# Changing a nanobody against a WD-repeat protein, one residue at a time

Our target was a WD-repeat domain-containing protein, with this sequence: MVFSTTLTQQVMGHTSVVSGRVESQLIAHDKEVYDIAFSRAGSGRDMFASVGADGSVRMFDIRNLKHSTIIYEDLNHAPLLRLAWNKQDTNYLATFAVDSVEVIILDLRVPCTPVARLNSHRAYVNGLAWAPHSSCHLCTASEDCQALIWDIQSMPRAIEDPILAYTAAGEINQIQWSSTQPDWIAICYNSAMEILRV

Our starting binder was this nanobody: QVQLQESGGGLVQAGGSLRLSCAASGSISSRSNMGWYRQAPGKQRELVAAITGDGSTDYANSVKGRFTISRDNAANTVYLQMNSLKPEDTAVYYCNVRRYFNGIVVREYWGQGTQVTVSS

In silico complex, binder last:
Amino acid sequence: MVFSTTLTQQVMGHTSVVSGRVESQLIAHDKEVYDIAFSRAGSGRDMFASVGADGSVRMFDIRNLKHSTIIYEDLNHAPLLRLAWNKQDTNYLATFAVDSVEVIILDLRVPCTPVARLNSHRAYVNGLAWAPHSSCHLCTASEDCQALIWDIQSMPRAIEDPILAYTAAGEINQIQWSSTQPDWIAICYNSAMEILRV
Amino acid sequence: QVQLQESGGGLVQAGGSLRLSCAASGSISSRSNMGWYRQAPGKQRELVAAITGDGSTDYANSVKGRFTISRDNAANTVYLQMNSLKPEDTAVYYCNVRRYFNGIVVREYWGQGTQVTVSS
């Protein structure tokens, strides 16, 4: 991904046109970077986070790329494969590690320790996404052939079970929650894609 | 962490056969490729055979028709059947597992190796 640091143009209505040149380059992790997520629009547009092979979640401010904050480190340094920033409450992120059945929820105000662990999947997690219009709903997808919908409203109480489950005909590779149609989730497995109404 | 343990190596006469096995200490995702590499003294480690989770295989030209790779996903084990062995096959044979995620290798495991010696 190419970052632009031309702040005056971005502030003055730069319209997401890719400039085609490198504006800034930084060394983000001790090992390979696997995923990046920006905070949702508004006051959070200056922030992004990343995960990688070193097992950390790191947060950056575009206005001061010299410094980063480690929000979370896996105790065994297991690679973290994906992350997602909550679309309605910018304090929350979700991530999972390679070969894990568990999704963890992180709160930027309580660094270093997950605020929730979602572990009903019976095989490795491959994807996750937050709902576009709720701060409390996220979906997860796994090699157990299940897509699960989670409601985390009861935090700090333990989240024991998902609120919805769908079993696909194969191991789910990816899941997305439509950003404009909150009733719709897409999954893919094998050569198939399915649109689920929730 | 997954640990890989090779077995089945040893001394064999030219024209003979050996079967190598490599057992993983934990579950191996279907998104992992398993394989055998070998390294003779003074030479670089080279691929011998590889097999994907769905059973597609690849062989080095020097072993095609003589070696067969197979895997048992339920047992987390990969095998190499080596027939018509030649002195040139003498090497340490290493088991390898590569875990993929979205086309990227995100973990790689190696065994400690097993010696195969083919006498003339």
């Amino acid at each position: 991904m190419v970052f632009s640091t031309t702040l005056t143009q971005q502030v003055m209505g730069h319209t997401s046109v890719v400039s085609g040149r490198v504006e800034s380059q930084l060394i983000a992790h001790d090992k390979e970077v696997y995923d990046i997520a920006f905070s949702r629009a508004g006051s959070g547009r200056d922030m992004f986070a990343s995960v990688g092979a070193d097992g950390s979640v790191r947060m950056f401010d575009i206005r001061n790329l010299k410094h980063s904050t480690i929000i979370y480190e896996d105790l065994n340094h297991a690679p973290l494969l994906r992350l997602a920033w909550n679309k309605q409450d910018t304090n929350y992120l979700a991530t999972f590690a390679v070969d894990s059945v568990e999704v963890i929820i992180l709160d930027l105000r309580v660094p270093c320790t997950p605020v929730a662990r979602l572990n009903s999947h019976r095989a490795y997690v491959n994807g996750l996404a937050w709902a576009p219009h709720s701060s409390c709903h996220l979906c997860t997808a796994s090699e157990d052939c299940q897509a699960l919908i989670w409601d985390i409203q009861s935090m700090p109480r333990a989240i024991e079970d998902p609120i919805l489950a769908y079993t696909a005909a194969g191991e789910i590779n990816q899941i997305q929650w439509s950003s404009t149609q909150p009733d719709w989730i897409a999954i893919c497995y094998n050569s198939a894609m399915e649109i689920l109404r929730v | 962490q997954v640990q890989l343990q090779e077995s089945g190596g040893g001394l064999v006469q030219a024209g003979g056969s050996l079967r190598l096995s490599c057992a993983a200490s934990g579950s191996i995702s279907s998104r992992s490729n398993m394989g055998w590499y070998r390294q003779a003294p003074g030479k670089q480690r080279e691929l011998v055979a590889a097999i994907t989770g769905d059973g597609s295989t690849d062989y080095a030209n020097s072993v095609k028709g003589r070696f067969t790779i197979s895997r048992d996903n339920a047992a987390n084990t990969v095998y190499l059947q080596m027939n018509s062995l030649k002195p040139e096959d003498t090497a340490v044979y290493y088991c390898n597992v590569r875990r993929y995620f979205n086309g990227i290798v995100v973990r790689e495991y190696w065994g400690q190796g097993t010696q195969v010696t083919v006498s003339s």

The site combined hydrophobic and aromatic target residues (Y34, L81, F96, V98, Y124) with acidic D99, E143 and E171 and basic R82. The nanobody met it with two loops, CDR1 and CDR3. Numbering is sequential along each chain and follows no antibody scheme.

The structures were predicted, and every outcome was computed from their interfaces rather than measured. Each trial changed the current lead, the best design up to that point.

## Trial 1: R99Y

The binder bearing R99Y was predicted to stick far worse than the starting design, which we kept. This CDR3 arginine had rested against target V98 and formed salt bridges with target D99 and E143. Tyrosine gave no reliable pose, plausibly because that acidic patch needed a positive partner.

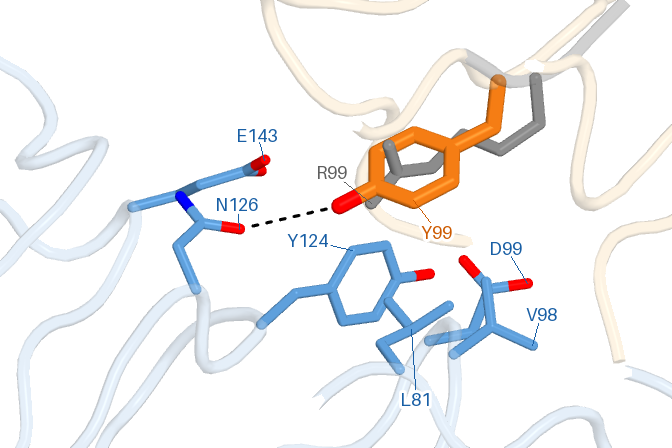
R99Y near target V98, D99 and E143, with the old side chain gray, the new one orange and target residues blue. Only one of the repeated predictions is pictured each time, with dashes for its possible hydrogen bonds; the text goes by what most predictions agree on, which may be fewer bonds.

## Trial 2: N102D

Under N102D, predicted binding was better, and this became the current lead. The CDR3 asparagine had only grazed target R82, whereas aspartate, similar in size but negative, formed a salt bridge with it. Next door, binder F101 gained contact with target F96.

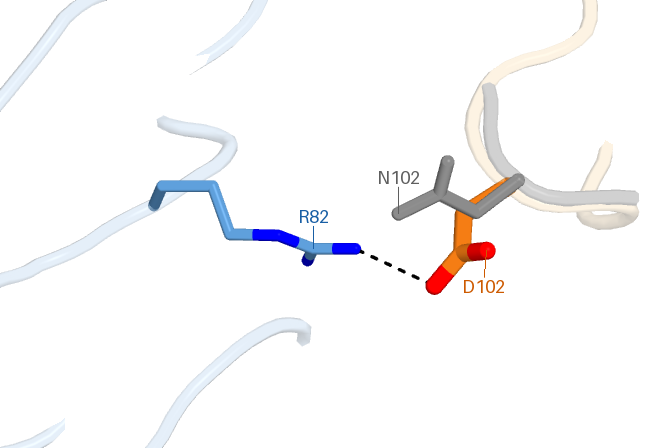
N102D beside target R82.

## Trial 3: F101Y

With F101Y, the modelled grip was far worse, so phenylalanine stayed. Its ring, in CDR3, had nestled among target L81, R82, F96 and N126. The variant could not be placed with confidence, suggesting that the added hydroxyl was hard to accommodate there.

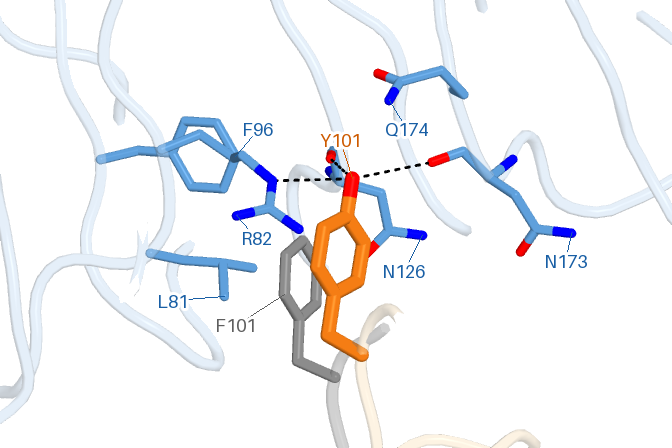
F101Y among target L81, R82, F96 and N126.

## Trial 4: S27M

After S27M, expected affinity increased, and the change joined N102D in the current lead. This CDR1 serine had scarcely reached target Y124. The longer methionine lay against target A123 and Y124 and made a backbone hydrogen bond to the latter, which probably explained the gain.

CDR3 adjusted too. Binder I104 settled against target Y34, binder R107 against target A78, and binder R99 against target D99. Salt bridges from binder R99 to target E143 and from binder R107 to target D99 were lost.

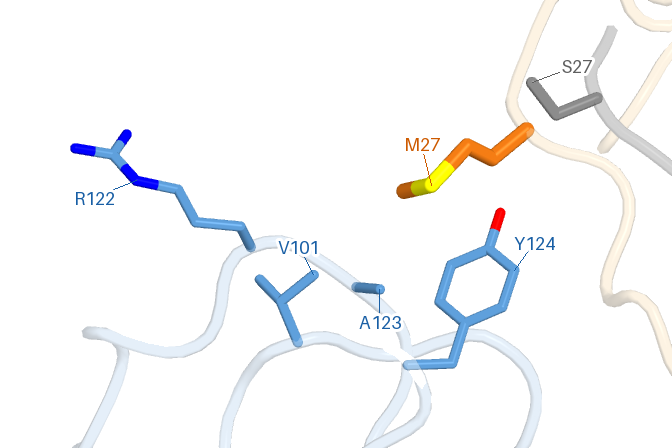
S27M beside target A123 and Y124.

## Trial 5: R107A

The binder bearing R107A was predicted to stick about as well as the current lead, which stayed in place. The CDR3 arginine had leaned on target A78 and V98, while alanine only brushed the latter. Binder R99 regained its salt bridge to target E143, perhaps offsetting the lost packing.

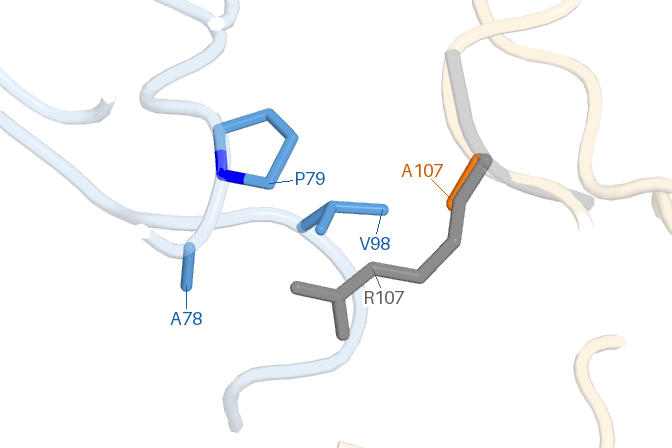
R107A near target A78, P79 and V98.

## Trial 6: R107L

Under R107L, computed binding was worse, and we dropped the change. Leucine kept contact with target V98 but lost target A78, and binder R99 again paired with target E143. Since alanine had touched less and cost nothing apparent, the contacts did not explain this decline.

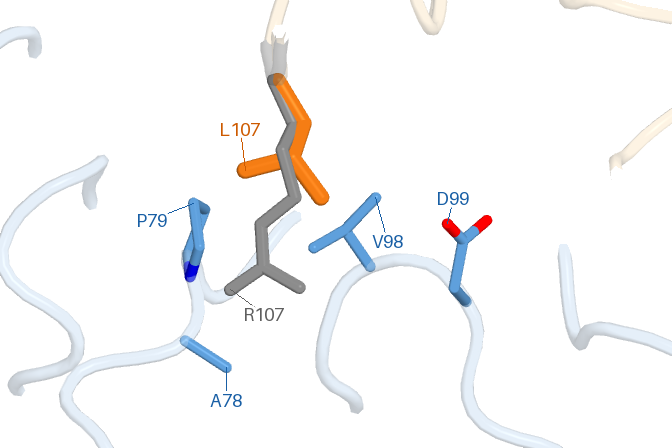
R107L near target A78, P79, V98 and D99.

## Trial 7: F101D

With F101D, the binder was predicted to grip worse, so the current lead stood. Aspartate still touched target L81 and formed a salt bridge with target R82, but gave up the ring's contacts with target F96 and N126. Binder I104 also left target Y34. The new charge pair, along with added contacts from binder R31 and R99, apparently repaid only part of the loss.

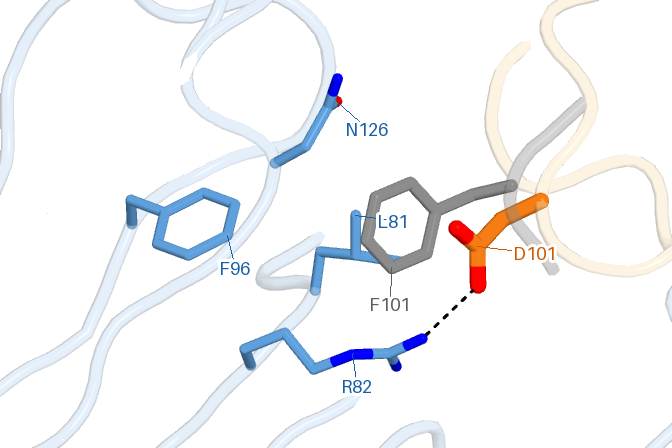
F101D among target L81, R82, F96 and N126.

## Trial 8: R31N

After R31N, expected affinity stayed about level, and we kept arginine. In CDR1, it had made a salt bridge with target E171 and a hydrogen bond to target N173. Asparagine made neither and merely skimmed target E143, so those interactions seemed to contribute little overall.

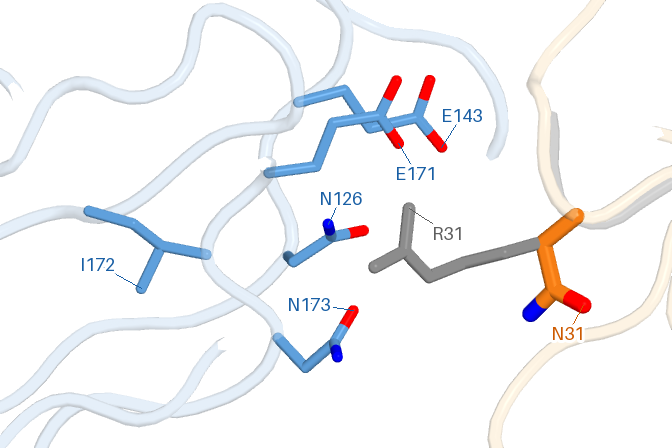
R31N near target E143, E171 and N173.

## Trial 9: I104K

The binder bearing I104K stuck about as well as the current lead in the prediction, and was not carried forward. The CDR3 isoleucine had rested on target Y34, while lysine lay against target E32 and formed a salt bridge with it. That looked like an even trade.

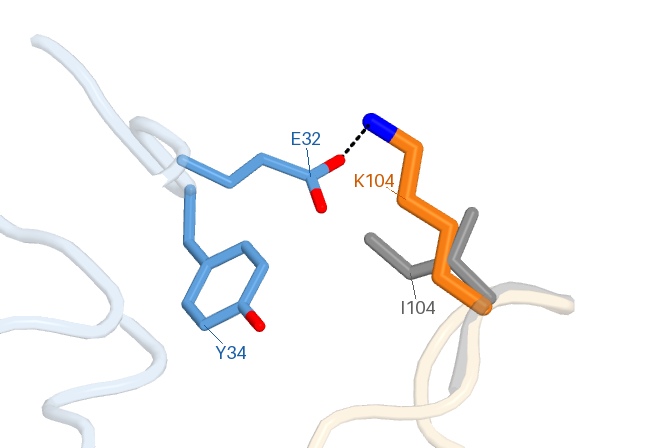
I104K beside target E32 and Y34.

## Trial 10: V106F

Under V106F, predicted binding was far worse, so valine stayed. This small CDR3 side chain had fitted against target Y34, L81 and V98. No dependable pose emerged with phenylalanine, whose ring was probably too bulky for the space.

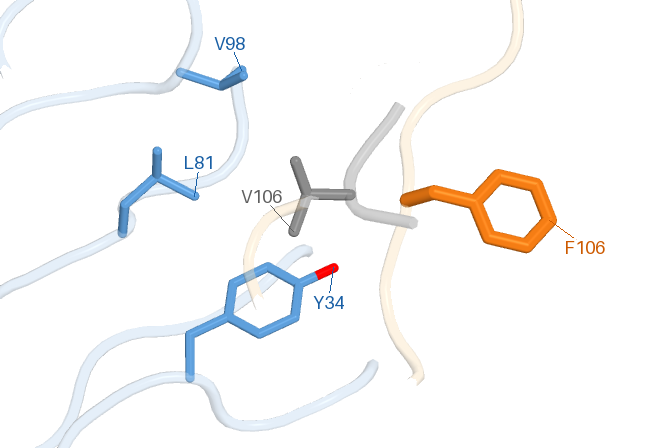
V106F laid onto the earlier design's pose, with target Y34, L81 and V98.

## Trial 11: R31K

With R31K, the modelled grip was about the same, and the current lead was retained. Lysine preserved the hydrogen bond to target N173 but lost the salt bridge to target E171. As with asparagine, that bridge appeared dispensable.

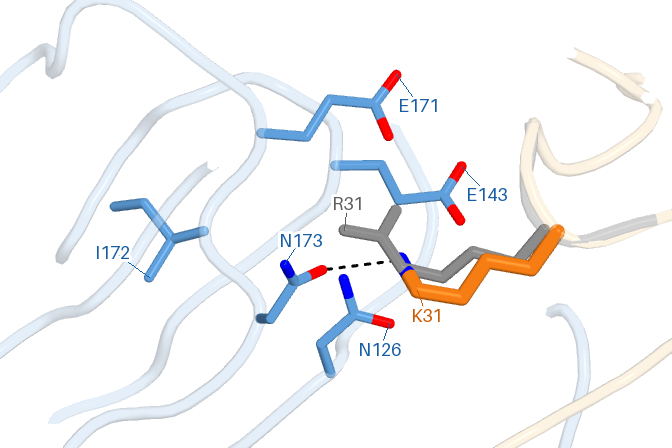
R31K near target E143, E171 and N173.

## Trial 12: F101I

After F101I, expected affinity fell sharply, and we discarded the change. Isoleucine was hydrophobic too, yet the variant had no trustworthy pose. A short, branched side chain presumably could not span target L81, R82, F96 and N126 as the flat ring had.

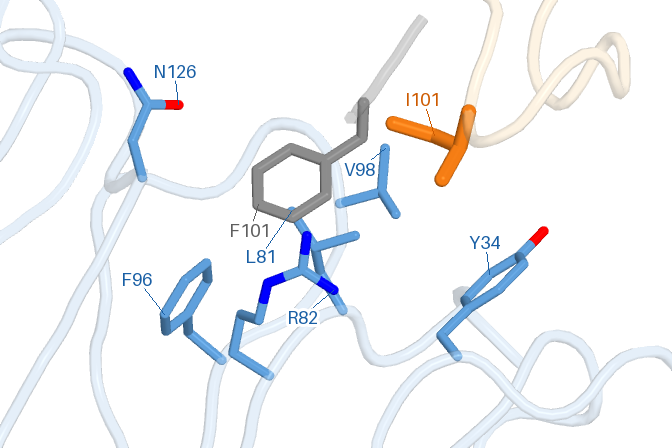
F101I among target L81, R82, F96 and N126.

## Trial 13: S29G

The binder bearing S29G was predicted to stick far worse than the current lead, and was set aside. The CDR1 serine had touched target Y124 and hydrogen-bonded to target E143, while glycine hardly reached either.

Binder R99 picked up both partners but left target V98, and binder I104 and R107 lost target Y34 and A78, respectively. Removing the hydroxyl, and perhaps loosening the loop, seemed to disturb the wider interface.

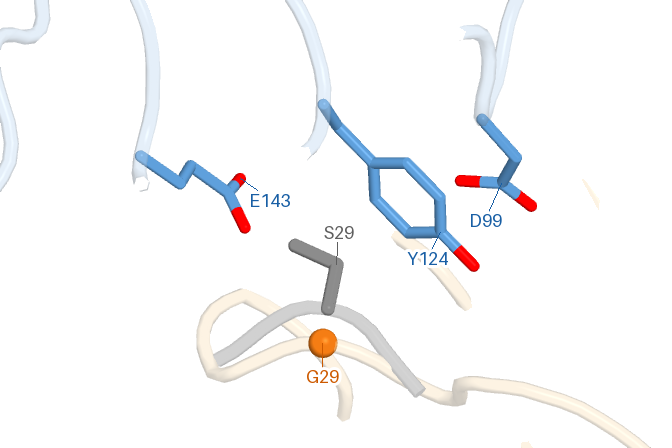
S29G near target D99, Y124 and E143.

## Trial 14: R107Y

Under R107Y, computed binding was far worse, so arginine remained. Tyrosine lost target A78, kept target V98 and added a hydrogen bond to target D99, but the nanobody shifted. Although binder R31 gained packing against target Y124 and E143, binder M27 lost its hold on target A123 and Y124, including the backbone hydrogen bond. Accommodating the ring in CDR3 may have cost CDR1 that foothold.

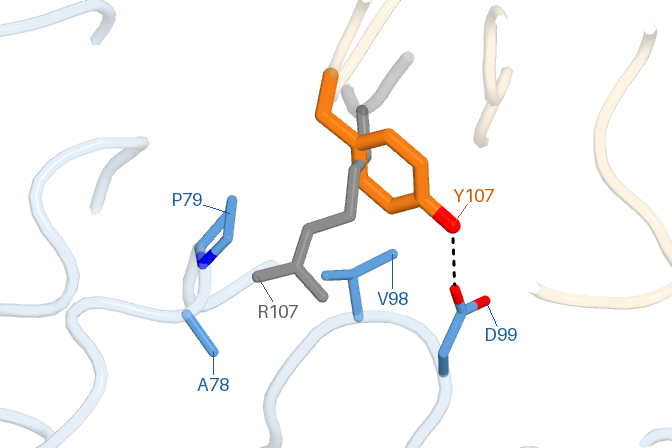
R107Y near target A78, P79, V98 and D99.

## Trial 15: F101L

With F101L, the predicted grip was far worse, and we kept phenylalanine. Leucine left the binder without a convincing pose, where the ring had contacted target L81, R82, F96 and N126. Taken with tyrosine and isoleucine, this suggested that exact shape mattered. Aspartate may have suffered less because it could pair with target R82.

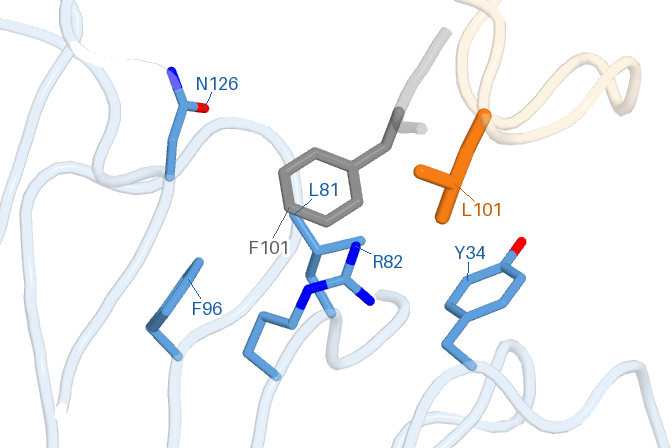
F101L among target L81, R82, F96 and N126.

## Trial 16: S30D

After S30D, expected affinity dropped steeply, and the change was not kept. The CDR1 serine had hydrogen-bonded to target E171. Aspartate put a negative charge beside that glutamate, and the two likely repelled. Binder R99 recovered its bridge to target E143 but left target V98, while binder I104 and R107 came away from target Y34 and A78.

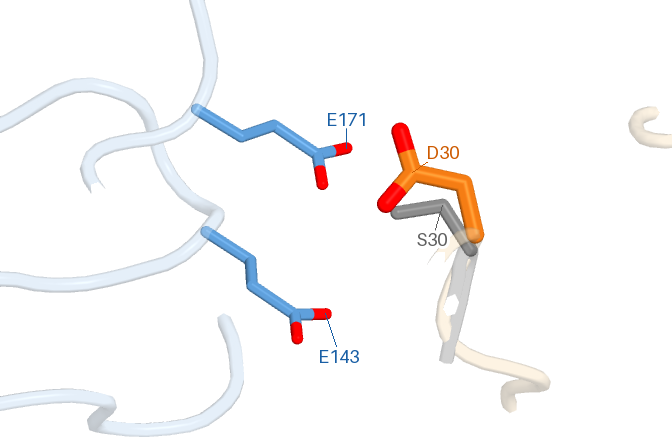
S30D beside target E143 and E171.

## The final design: S27M and N102D

The best design overall carried S27M and N102D: QVQLQESGGGLVQAGGSLRLSCAASGMISSRSNMGWYRQAPGKQRELVAAITGDGSTDYANSVKGRFTISRDNAANTVYLQMNSLKPEDTAVYYCNVRRYFDGIVVREYWGQGTQVTVSS

It was predicted to bind far better than the starting nanobody, with moderate confidence in the modelled interface.

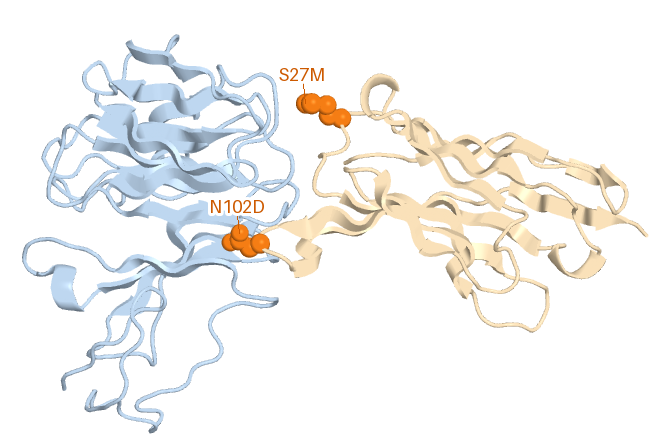
The whole final complex, with the target pale blue, the binder pale orange and the side chains of S27M and N102D as orange spheres.

## What this target wanted

In CDR1, the predictions favored methionine at 27, long enough to reach target A123 and Y124, and serines at 29 and 30, offering hydrogen bonds to target E143 and E171. In CDR3, they favored complementary charges, with binder R99 facing target D99 and binder D102 facing target R82. They also favored closely fitting hydrophobic side chains: phenylalanine at 101 against target L81 and F96, and compact valine at 106 among target Y34, L81 and V98.

The binder had more freedom at 31 and 104, and position 107 tolerated alanine, though not leucine or tyrosine. The predictions argued against glycine at 29, a negative charge at 30, tyrosine in place of the positive charge at 99, a bulky ring at 106, and every replacement tried for the phenylalanine at 101.